Student: The target is a histidine kinase from Actinomycetes: MTQVREIMTSDPACVDSSDTVAHAARKMADADVGALPIRGEDNQLKGMLTDRDIVVRVLAEGKDPVALHASELARGDVVTVRPDDDVAEALDKMARHQVRRLPVVEGQRLVGIVAQADAARHLDERKVGGTVESISES

The starting nanobody is: QVQLQESGGGLVQPGGSLRLSCAASGSLDGMIFIGWYRQVPGKERELVATILGKRFIYFADSARGRFTISRGNAKNTVYLQMNNLKPEDTAVYYCWSLILDTTFQQTWGQGTQVTVSS

Predicted complex (target, then binder):
Amino acid sequence: MTQVREIMTSDPACVDSSDTVAHAARKMADADVGALPIRGEDNQLKGMLTDRDIVVRVLAEGKDPVALHASELARGDVVTVRPDDDVAEALDKMARHQVRRLPVVEGQRLVGIVAQADAARHLDERKVGGTVESISES
Amino acid sequence: QVQLQESGGGLVQPGGSLRLSCAASGSLDGMIFIGWYRQVPGKERELVATILGKRFIYFADSARGRFTISRGNAKNTVYLQMNNLKPEDTAVYYCWSLILDTTFQQTWGQGTQVTVSS
């Protein structure tokens, strides 16, 4: 069993509560990612923001991305994982919730981010380099 | 300050195609959002399609499957290819960009008319 902490990015790029939507978009572009966690005071996770959120909930609604704060797009029902969680469970959560990145939290504190590509690559490497798990298990 | 100029609009029959062009006065490499809005008289502008960064592309439901958006080889031009046009696509089409430097400049083109009528 591989834990999320072993493959997560421990100091992820984040959107700060005071950032505008335009600042958040710049951070996504600079980091070459489609989603960033929104971080509040004391490193608390306030939500996730995606490039699709910016387009659909700001641009398509006629709102001004240079005037709107990214924290106004935060939702309280963000799917998360813990550092001690199994990587396979993180992949299952990503599939169920149709997301490619999950924030990693201890309590409410953001401690990292795990990406689908990194988790999937890790599982592929274990299957290539080790014994294939028996399918006879029920 | 970047300036945008649209071209390629015109009159077309239903089912036809048009290719809109948006030429920027400078390189588009520093632009994170670039896209197309349209406006029917008496209504607010609506987003039709946009590119965010290098790979995220969005289309409004009314355009999905019929329109494509792409950057030109010269890196200062963006295209909107519109196929299977319908009378409902009649509007003034505006190119829009947001440059994500320290100024966060928003720039609109002057608009190009698209009319879909027999």
């Amino acid at each position: 069993m591989t834990q999320v902490r072993e493959i997560m990015t421990s100091d992820p790029a984040c959107v700060d509560s005071s950032d505008t939507v335009a600042h958040a978009a710049r951070k996504m572009a600079d980091a070459d990612v489609g989603a960033l966690p929104i971080r509040g005071e004391d490193n608390q996770l306030k939500g996730m923001l995606t490039d699709r959120d910016i387009v659909v909930r700001v641009l398509a609604e006629g709102k001004d991305p240079v005037a709107l704060h990214a924290s106004e797009l935060a939702r309280g029902d963000v799917v998360t994982v813990r550092p001690d969680d199994d990587v396979a469970e993180a992949l299952d959560k990503m599939a169920r919730h149709q997301v490619r990145r999950l924030p990693v939290v201890e309590g409410q504190r953001l401690v990292g981010i795990v990406a689908q590509a990194d988790a999937a690559r890790h599982l592929d490497e274990r299957k290539v380099g080790g014994t294939v798990e028996s399918i006879s298990e029920s | 300050q970047v300036q945008l100029q649209e071209s390629g609009g015109g009159l077309v029959q239903p089912g036809g195609s048009l290719r809109l062009s948006c030429a920027a006065s400078g390189s588009l490499d520093g632009m994170i959002f670039i896209g197309w809005y349209r406006q029917v008289p008496g209504k607010e502008r609506e987003l039709v399609a946009t590119i965010l960064g290098k790979r995220f592309i969005y289309f409004a439901d009314s355009a999905r499957g019929r329109f494509t958006i792409s950057r030109g080889n010269a890196k200062n031009t963006v295209y909107l290819q519109m196929n299977n046009l319908k009378p409902e696509d009649t509007a003034v089409y505006y190119c829009w960009s947001l440059i994500l430097d320290t100024t966060f400049q928003q720039t609109w083109g002057q608009g190009t008319q698209v009319t879909v009528s027999s």

Tutor: Nothing here has been measured; all structures and effects on binding are a model's predictions.

Student: Numbering sequentially along each chain, the first round changes binder leucine 52 to tyrosine and glutamine 106 to arginine. Should that strengthen or weaken binding?

Tutor: It is predicted to weaken it. In CDR2, Tyr52 keeps leucine's contact with target Asp51 and hydrogen-bonds to the backbone of target Ala25. In CDR3, Arg106 turns a hydrogen bond with target Asp64 into a salt bridge. These apparent gains don't explain the decline, so the starting design remains the current lead.

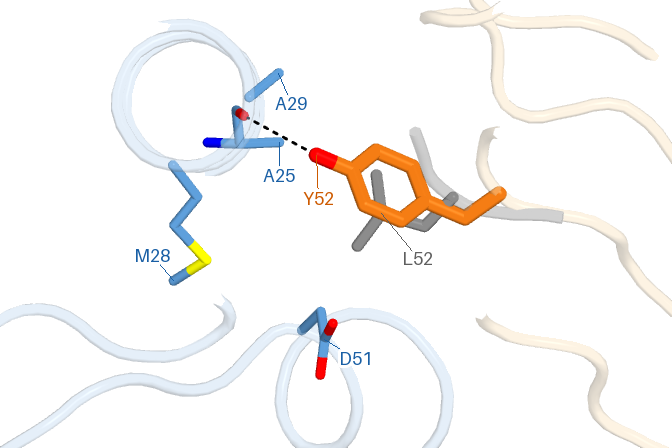
Binder leucine 52 to tyrosine, with the old side chain gray, the new one orange, and target Ala25, Met28, Ala29 and Asp51 blue. These views use one predicted model apiece and draw its polar contacts as dashes; the text counts only contacts that most of the models share.

Student: How would you classify arginine 55 to tyrosine with tyrosine 58 to phenylalanine, both in CDR2?

Tutor: As affinity-reducing, by prediction. Tyr55 rests against target Asp32 but cannot form arginine's salt bridge. Phe58 retains contact with target Val55 and Val56 and adds Arg52. The lost charge pair may matter, though the missing hydroxyl at 58 could too. Neither change is kept.

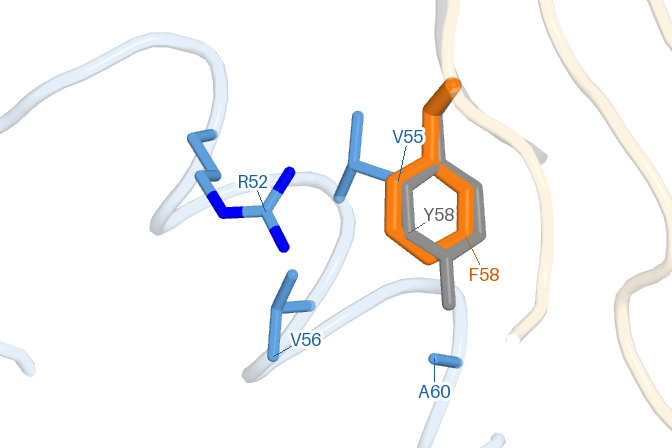
Binder tyrosine 58 to phenylalanine, near target Arg52, Val55 and Val56.

Student: Which way does affinity move with isoleucine 32 to glutamine and leucine 100 to alanine?

Tutor: Sharply downward in the model. Binder Leu100 in CDR3 lies along a target helix at Ala22, Ala25 and Arg26; alanine reaches only Arg26. In CDR1, Gln32 touches target Ala25 where isoleucine touches Ala29. Losing hydrophobic cover over this helix is a plausible cause, and both changes are dropped.

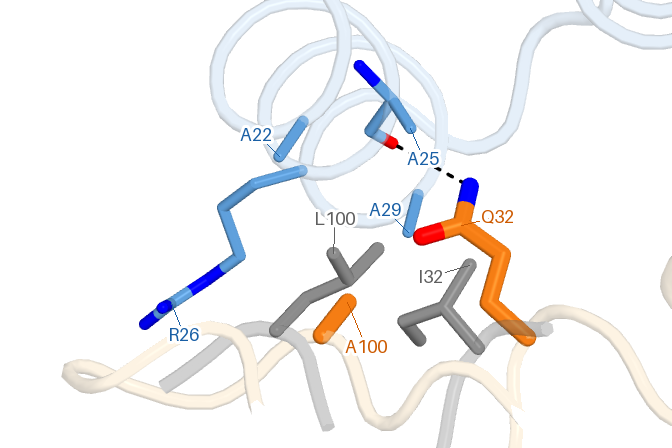
Binder leucine 100 to alanine and isoleucine 32 to glutamine, with target Ala22, Ala25, Arg26 and Ala29.

Student: What is the effect of leucine 52 to glutamate alone?

Tutor: Unfavourable: predicted binding suffers. Glu52 still sits against target Asp51, but now brings one negative charge close to another. Repulsion is the likely reason, and leucine stays.

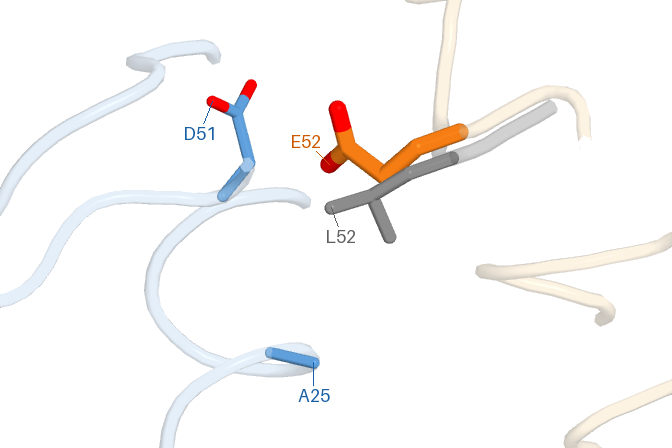
Binder leucine 52 to glutamate, beside target Ala25 and Asp51.

Student: Do phenylalanine 56 to histidine and leucine 98 to tryptophan strengthen or weaken binding?

Tutor: They are predicted to weaken it greatly. In CDR2, His56 hydrogen-bonds to target Asp51 and touches Val33, but gives up phenylalanine's packing against Asp51, Arg52 and Val55. In CDR3, Trp98 extends beyond target Pro65 to Ala22, Ala25 and Leu59. Meanwhile binder Leu47 loses target Leu59, and binder Gln106 its bond to target Asp64. The bulky tryptophan may displace its neighbours, or histidine may be too polar. The current lead stands.

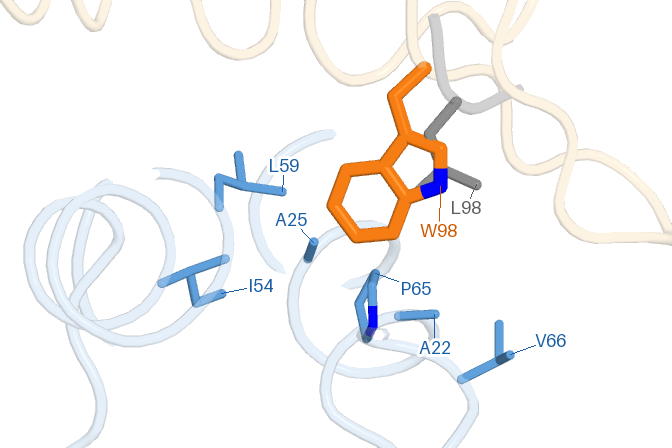
Binder leucine 98 to tryptophan, among target Ala22, Ala25, Leu59 and Pro65.

Student: How do you classify leucine 52 to phenylalanine with isoleucine 99 to methionine?

Tutor: As affinity-enhancing in the prediction. Leucine contacts only target Asp51, whereas Phe52 also reaches Ala25 and Met28, nonpolar neighbours that suit a ring. Position 99 in CDR3 has no lasting target contact either way. That points toward Phe52, although the changes aren't separated. Both enter the current lead.

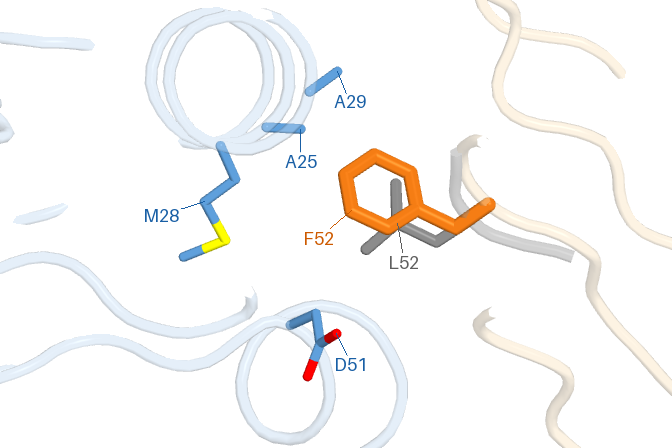
Binder leucine 52 to phenylalanine, with target Ala25, Met28 and Asp51.

Student: Where does affinity go with tyrosine 58 to arginine and aspartate 101 to asparagine?

Tutor: Far downward, by prediction. In the current lead, Tyr58 covers target Val55 and Val56, while Asp101 in CDR3 only grazes target Arg26. The variant cannot be placed reliably, so its contacts are unknown. A positive charge may suit those valines and nearby target Arg52 poorly. Neither change survives.

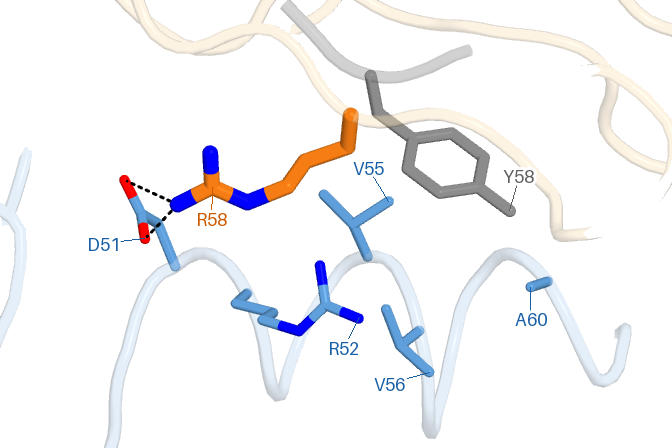
Binder tyrosine 58 to arginine, near target Arg52, Val55 and Val56.

Student: What comes of phenylalanine 33 to valine with phenylalanine 56 to tyrosine?

Tutor: A neutral result: predicted binding is essentially unaltered. Phe33 in CDR1 meets target Ile54, Val55 and Leu59, while valine merely brushes Leu59. Tyr56 preserves the ring's contacts and adds a hydrogen bond to target Arg52, and binder Phe52 picks up target Ile54. Gains may offset losses. The current lead is retained.

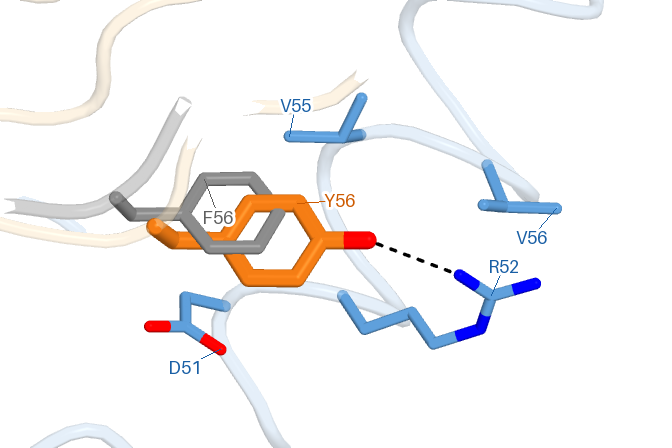
Binder phenylalanine 56 to tyrosine, with target Asp51, Arg52 and Val55.

Student: Would phenylalanine 33 to leucine with arginine 55 to lysine strengthen or weaken binding?

Tutor: Neither; predicted binding stays about the same. Leu33 holds target Leu59 but loses Ile54 and Val55, and binder Phe52 again reaches Ile54, perhaps compensating. Arg55 has no persistent target contact in this lead, nor does lysine. Nothing is carried forward.

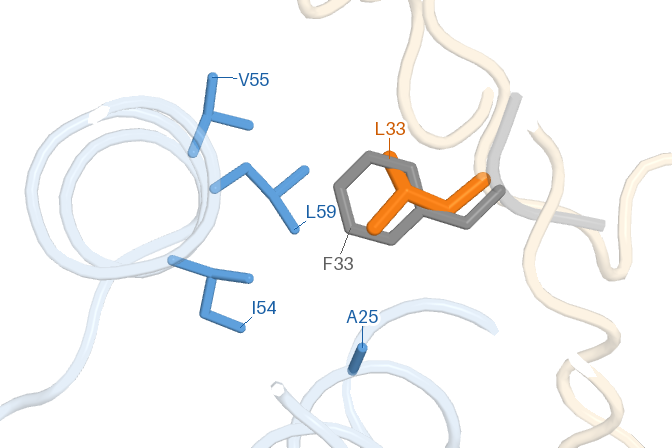
Binder phenylalanine 33 to leucine, facing target Ile54, Val55 and Leu59.

Student: Which class fits changing both phenylalanine 52 and phenylalanine 56 to leucine?

Tutor: Affinity-reducing, according to the model. Leu52 loses target Ala25 and Met28 and hardly reaches Asp51. Leu56 keeps target Asp51 and Val55 but loses Arg52. The broader rings seem to fill this region better, though their separate shares are unknown. Both phenylalanines stay.

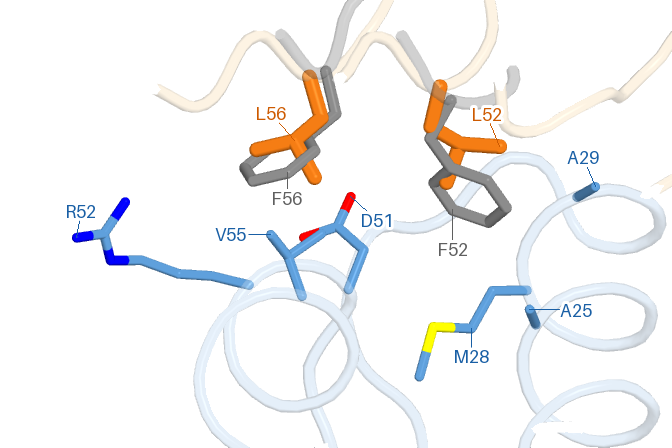
Binder phenylalanines 52 and 56 to leucine, with target Ala25, Met28, Asp51, Arg52 and Val55.

Student: In which direction do tyrosine 58 to glycine and glutamine 106 to valine move affinity?

Tutor: Downward, as computed. Glycine has no side chain to lay against target Val55 and Val56. Val106 loses glutamine's hydrogen bond to target Asp64 and its contact with Val66. Either loss could account for the result, and the current lead is unchanged.

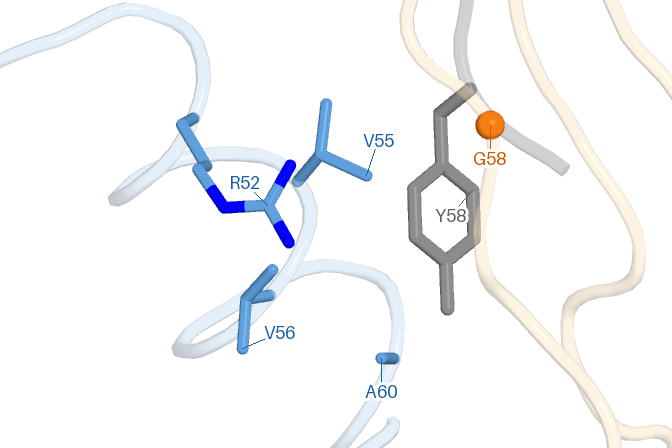
Binder tyrosine 58 to glycine, opposite target Val55 and Val56.

Student: How would you characterise leucine 100 to tyrosine?

Tutor: Favourable: predicted binding improves. Leucine touches target Ala25 and Arg26. Tyr100 lies along Arg26, Ala29 and Asp30, and hydrogen-bonds to Asp30. Binder Ile32 now meets target Ala25 and Arg26, and binder Phe52 meets target Ile54. This lone change earns the credit, probably because tyrosine combines a broad packing face with a polar tip. It joins the current lead.

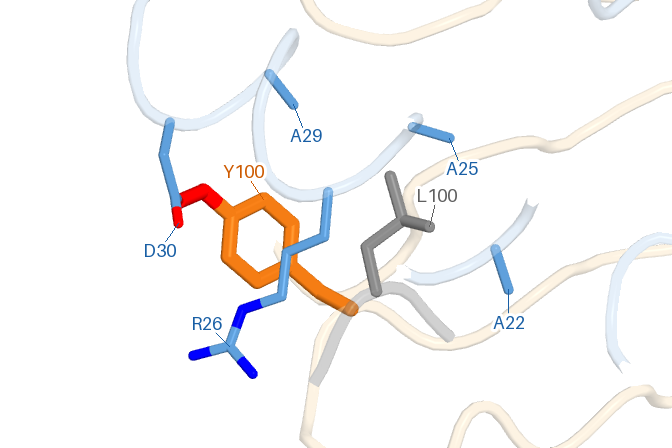
Binder leucine 100 to tyrosine, alongside target Arg26, Ala29 and Asp30.

Student: Is binding stronger or weaker with phenylalanine 33 to isoleucine?

Tutor: Neither; the prediction is about level. Ile33 retains target Leu59 while losing Ala25, Ile54 and Val55. With no second change to compensate, this suggests that the full ring is dispensable here. Still, nothing is gained, so Phe33 remains.

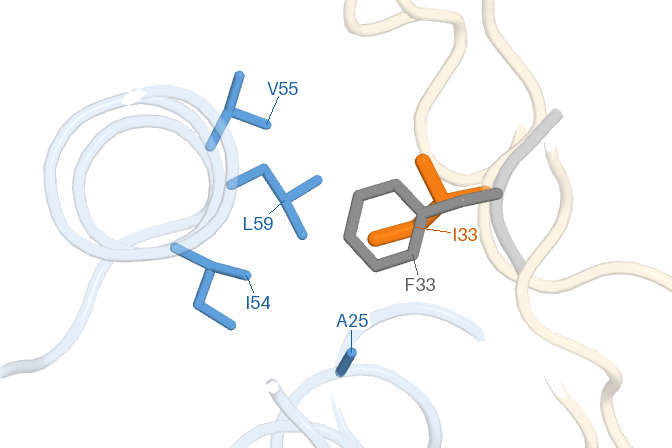
Binder phenylalanine 33 to isoleucine, with target Ala25, Ile54, Val55 and Leu59.

Student: How does phenylalanine 33 to proline with tyrosine 58 to arginine classify?

Tutor: As strongly affinity-reducing in the model. The original rings cover target Ala25, Ile54, Val55, Val56 and Leu59, and the variant has no trustworthy placement. Proline may distort the backbone at CDR1. Arg58 also appears in the earlier variant that cannot be placed, making it a suspect, though it never appears alone. Both changes are dropped.

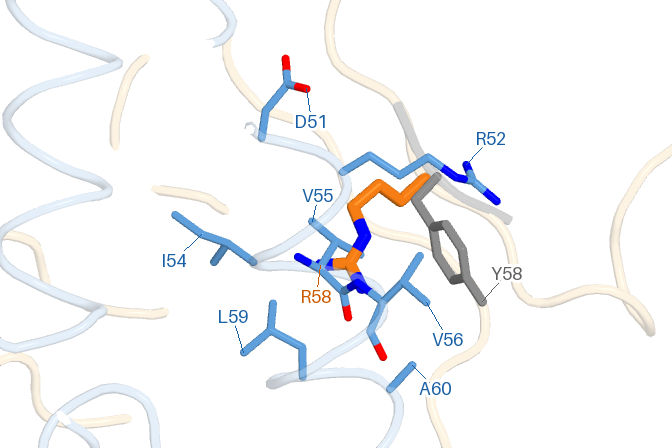
Binder tyrosine 58 to arginine, with the variant laid onto the earlier design's pose near target Arg52, Val55 and Val56.

Student: Which way does affinity shift with phenylalanine 56 to histidine and phenylalanine 104 to asparagine?

Tutor: Steeply downward, by prediction. His56 again trades ring packing for a hydrogen bond to target Asp51. In CDR3, Phe104 rests on target Ala22, His23 and Arg26, whereas asparagine only skims Val66. Binder Tyr100 also loses its bond to target Asp30. Polar groups seem poor replacements for these rings, and the current lead holds.

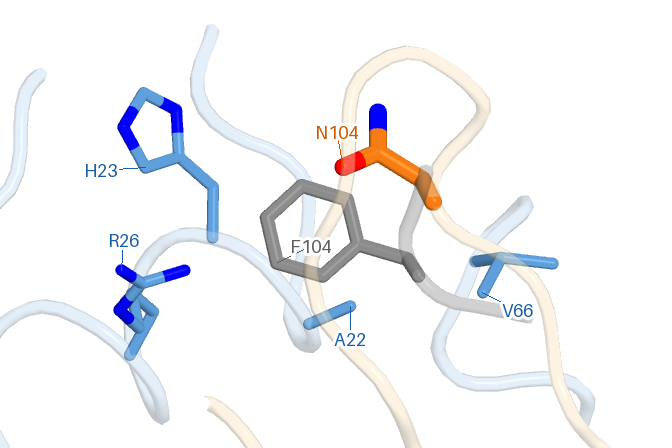
Binder phenylalanine 104 to asparagine, near target Ala22, His23, Arg26 and Val66.

Student: What effect does lysine 54 to arginine have?

Tutor: Neutral: modelled binding is much the same. Lys54 in CDR2 scarcely reaches target Asp32, and arginine makes no stable contact. Keeping the charge at a peripheral position probably alters little. Lysine stays.

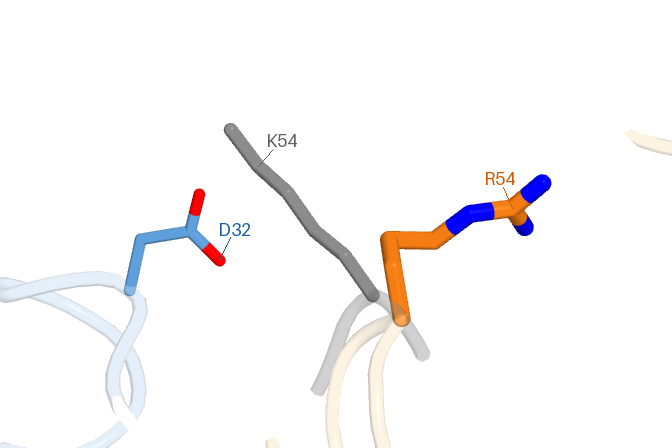
Binder lysine 54 to arginine, near target Asp32.

Student: Do arginine 55 to tyrosine and phenylalanine 104 to tryptophan strengthen or weaken binding?

Tutor: They are predicted to weaken it. Arg55 forms a salt bridge with target Asp32 in the current lead, and tyrosine loses that contact. Trp104 keeps target Ala22, His23 and Arg26 and adds Val66. Both variants with Tyr55 fare worse, which hints that the charge helps, but tryptophan's bulk may also cost something. Neither change is kept.

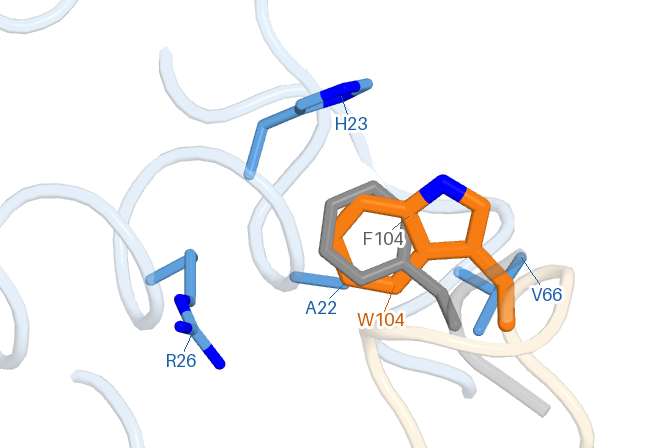
Binder phenylalanine 104 to tryptophan, with target Ala22, His23, Arg26 and Val66.

Student: Which design is best overall?

Tutor: The one carrying leucine 52 to phenylalanine, isoleucine 99 to methionine and leucine 100 to tyrosine. It is predicted to bind far better than the start, with a confidently modelled interface: QVQLQESGGGLVQPGGSLRLSCAASGSLDGMIFIGWYRQVPGKERELVATIFGKRFIYFADSARGRFTISRGNAKNTVYLQMNNLKPEDTAVYYCWSLMYDTTFQQTWGQGTQVTVSS

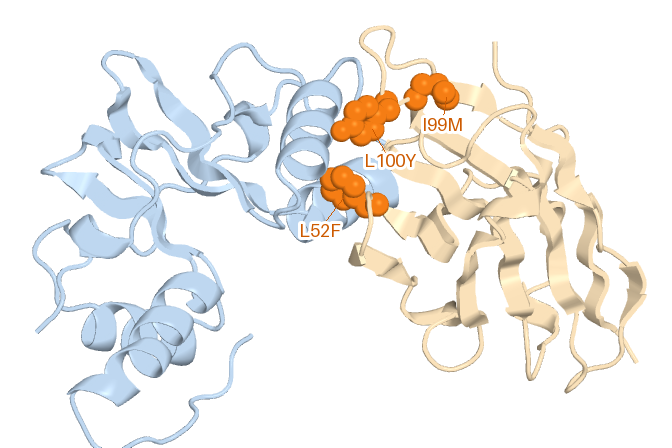
The final complex, with the target pale blue, the binder pale orange and side chains that differ from the start as orange spheres.

Student: So what does this target want from a binder?

Tutor: The predictions favour aromatic side chains spread over its helices, around target residues 22 to 30 and 51 to 60. The clearest evidence is for binder Tyr100, lying on target Arg26 and Ala29 and bonding to Asp30. Paired changes support binder Phe52 against target Ala25, Met28, Asp51 and Ile54; phenylalanine or perhaps tyrosine at binder 56 over target Arg52 and Val55; binder Tyr58 on target Val55 and Val56; and binder Phe104 on target Ala22, His23 and Arg26.

At the edges, they favour keeping binder Arg55 by target Asp32 and binder Gln106 by target Asp64. Binder position 33 tolerates smaller hydrophobic side chains, and 54 accepts lysine or arginine.

They disfavour a negative charge at binder 52, beside target Asp51, and designs that replace the packing side chains with small, polar or charged ones, especially histidine at 56 or arginine at 58. An added hydrogen bond or salt bridge is no guarantee of better predicted binding, and it seems most useful when the packing around it is preserved.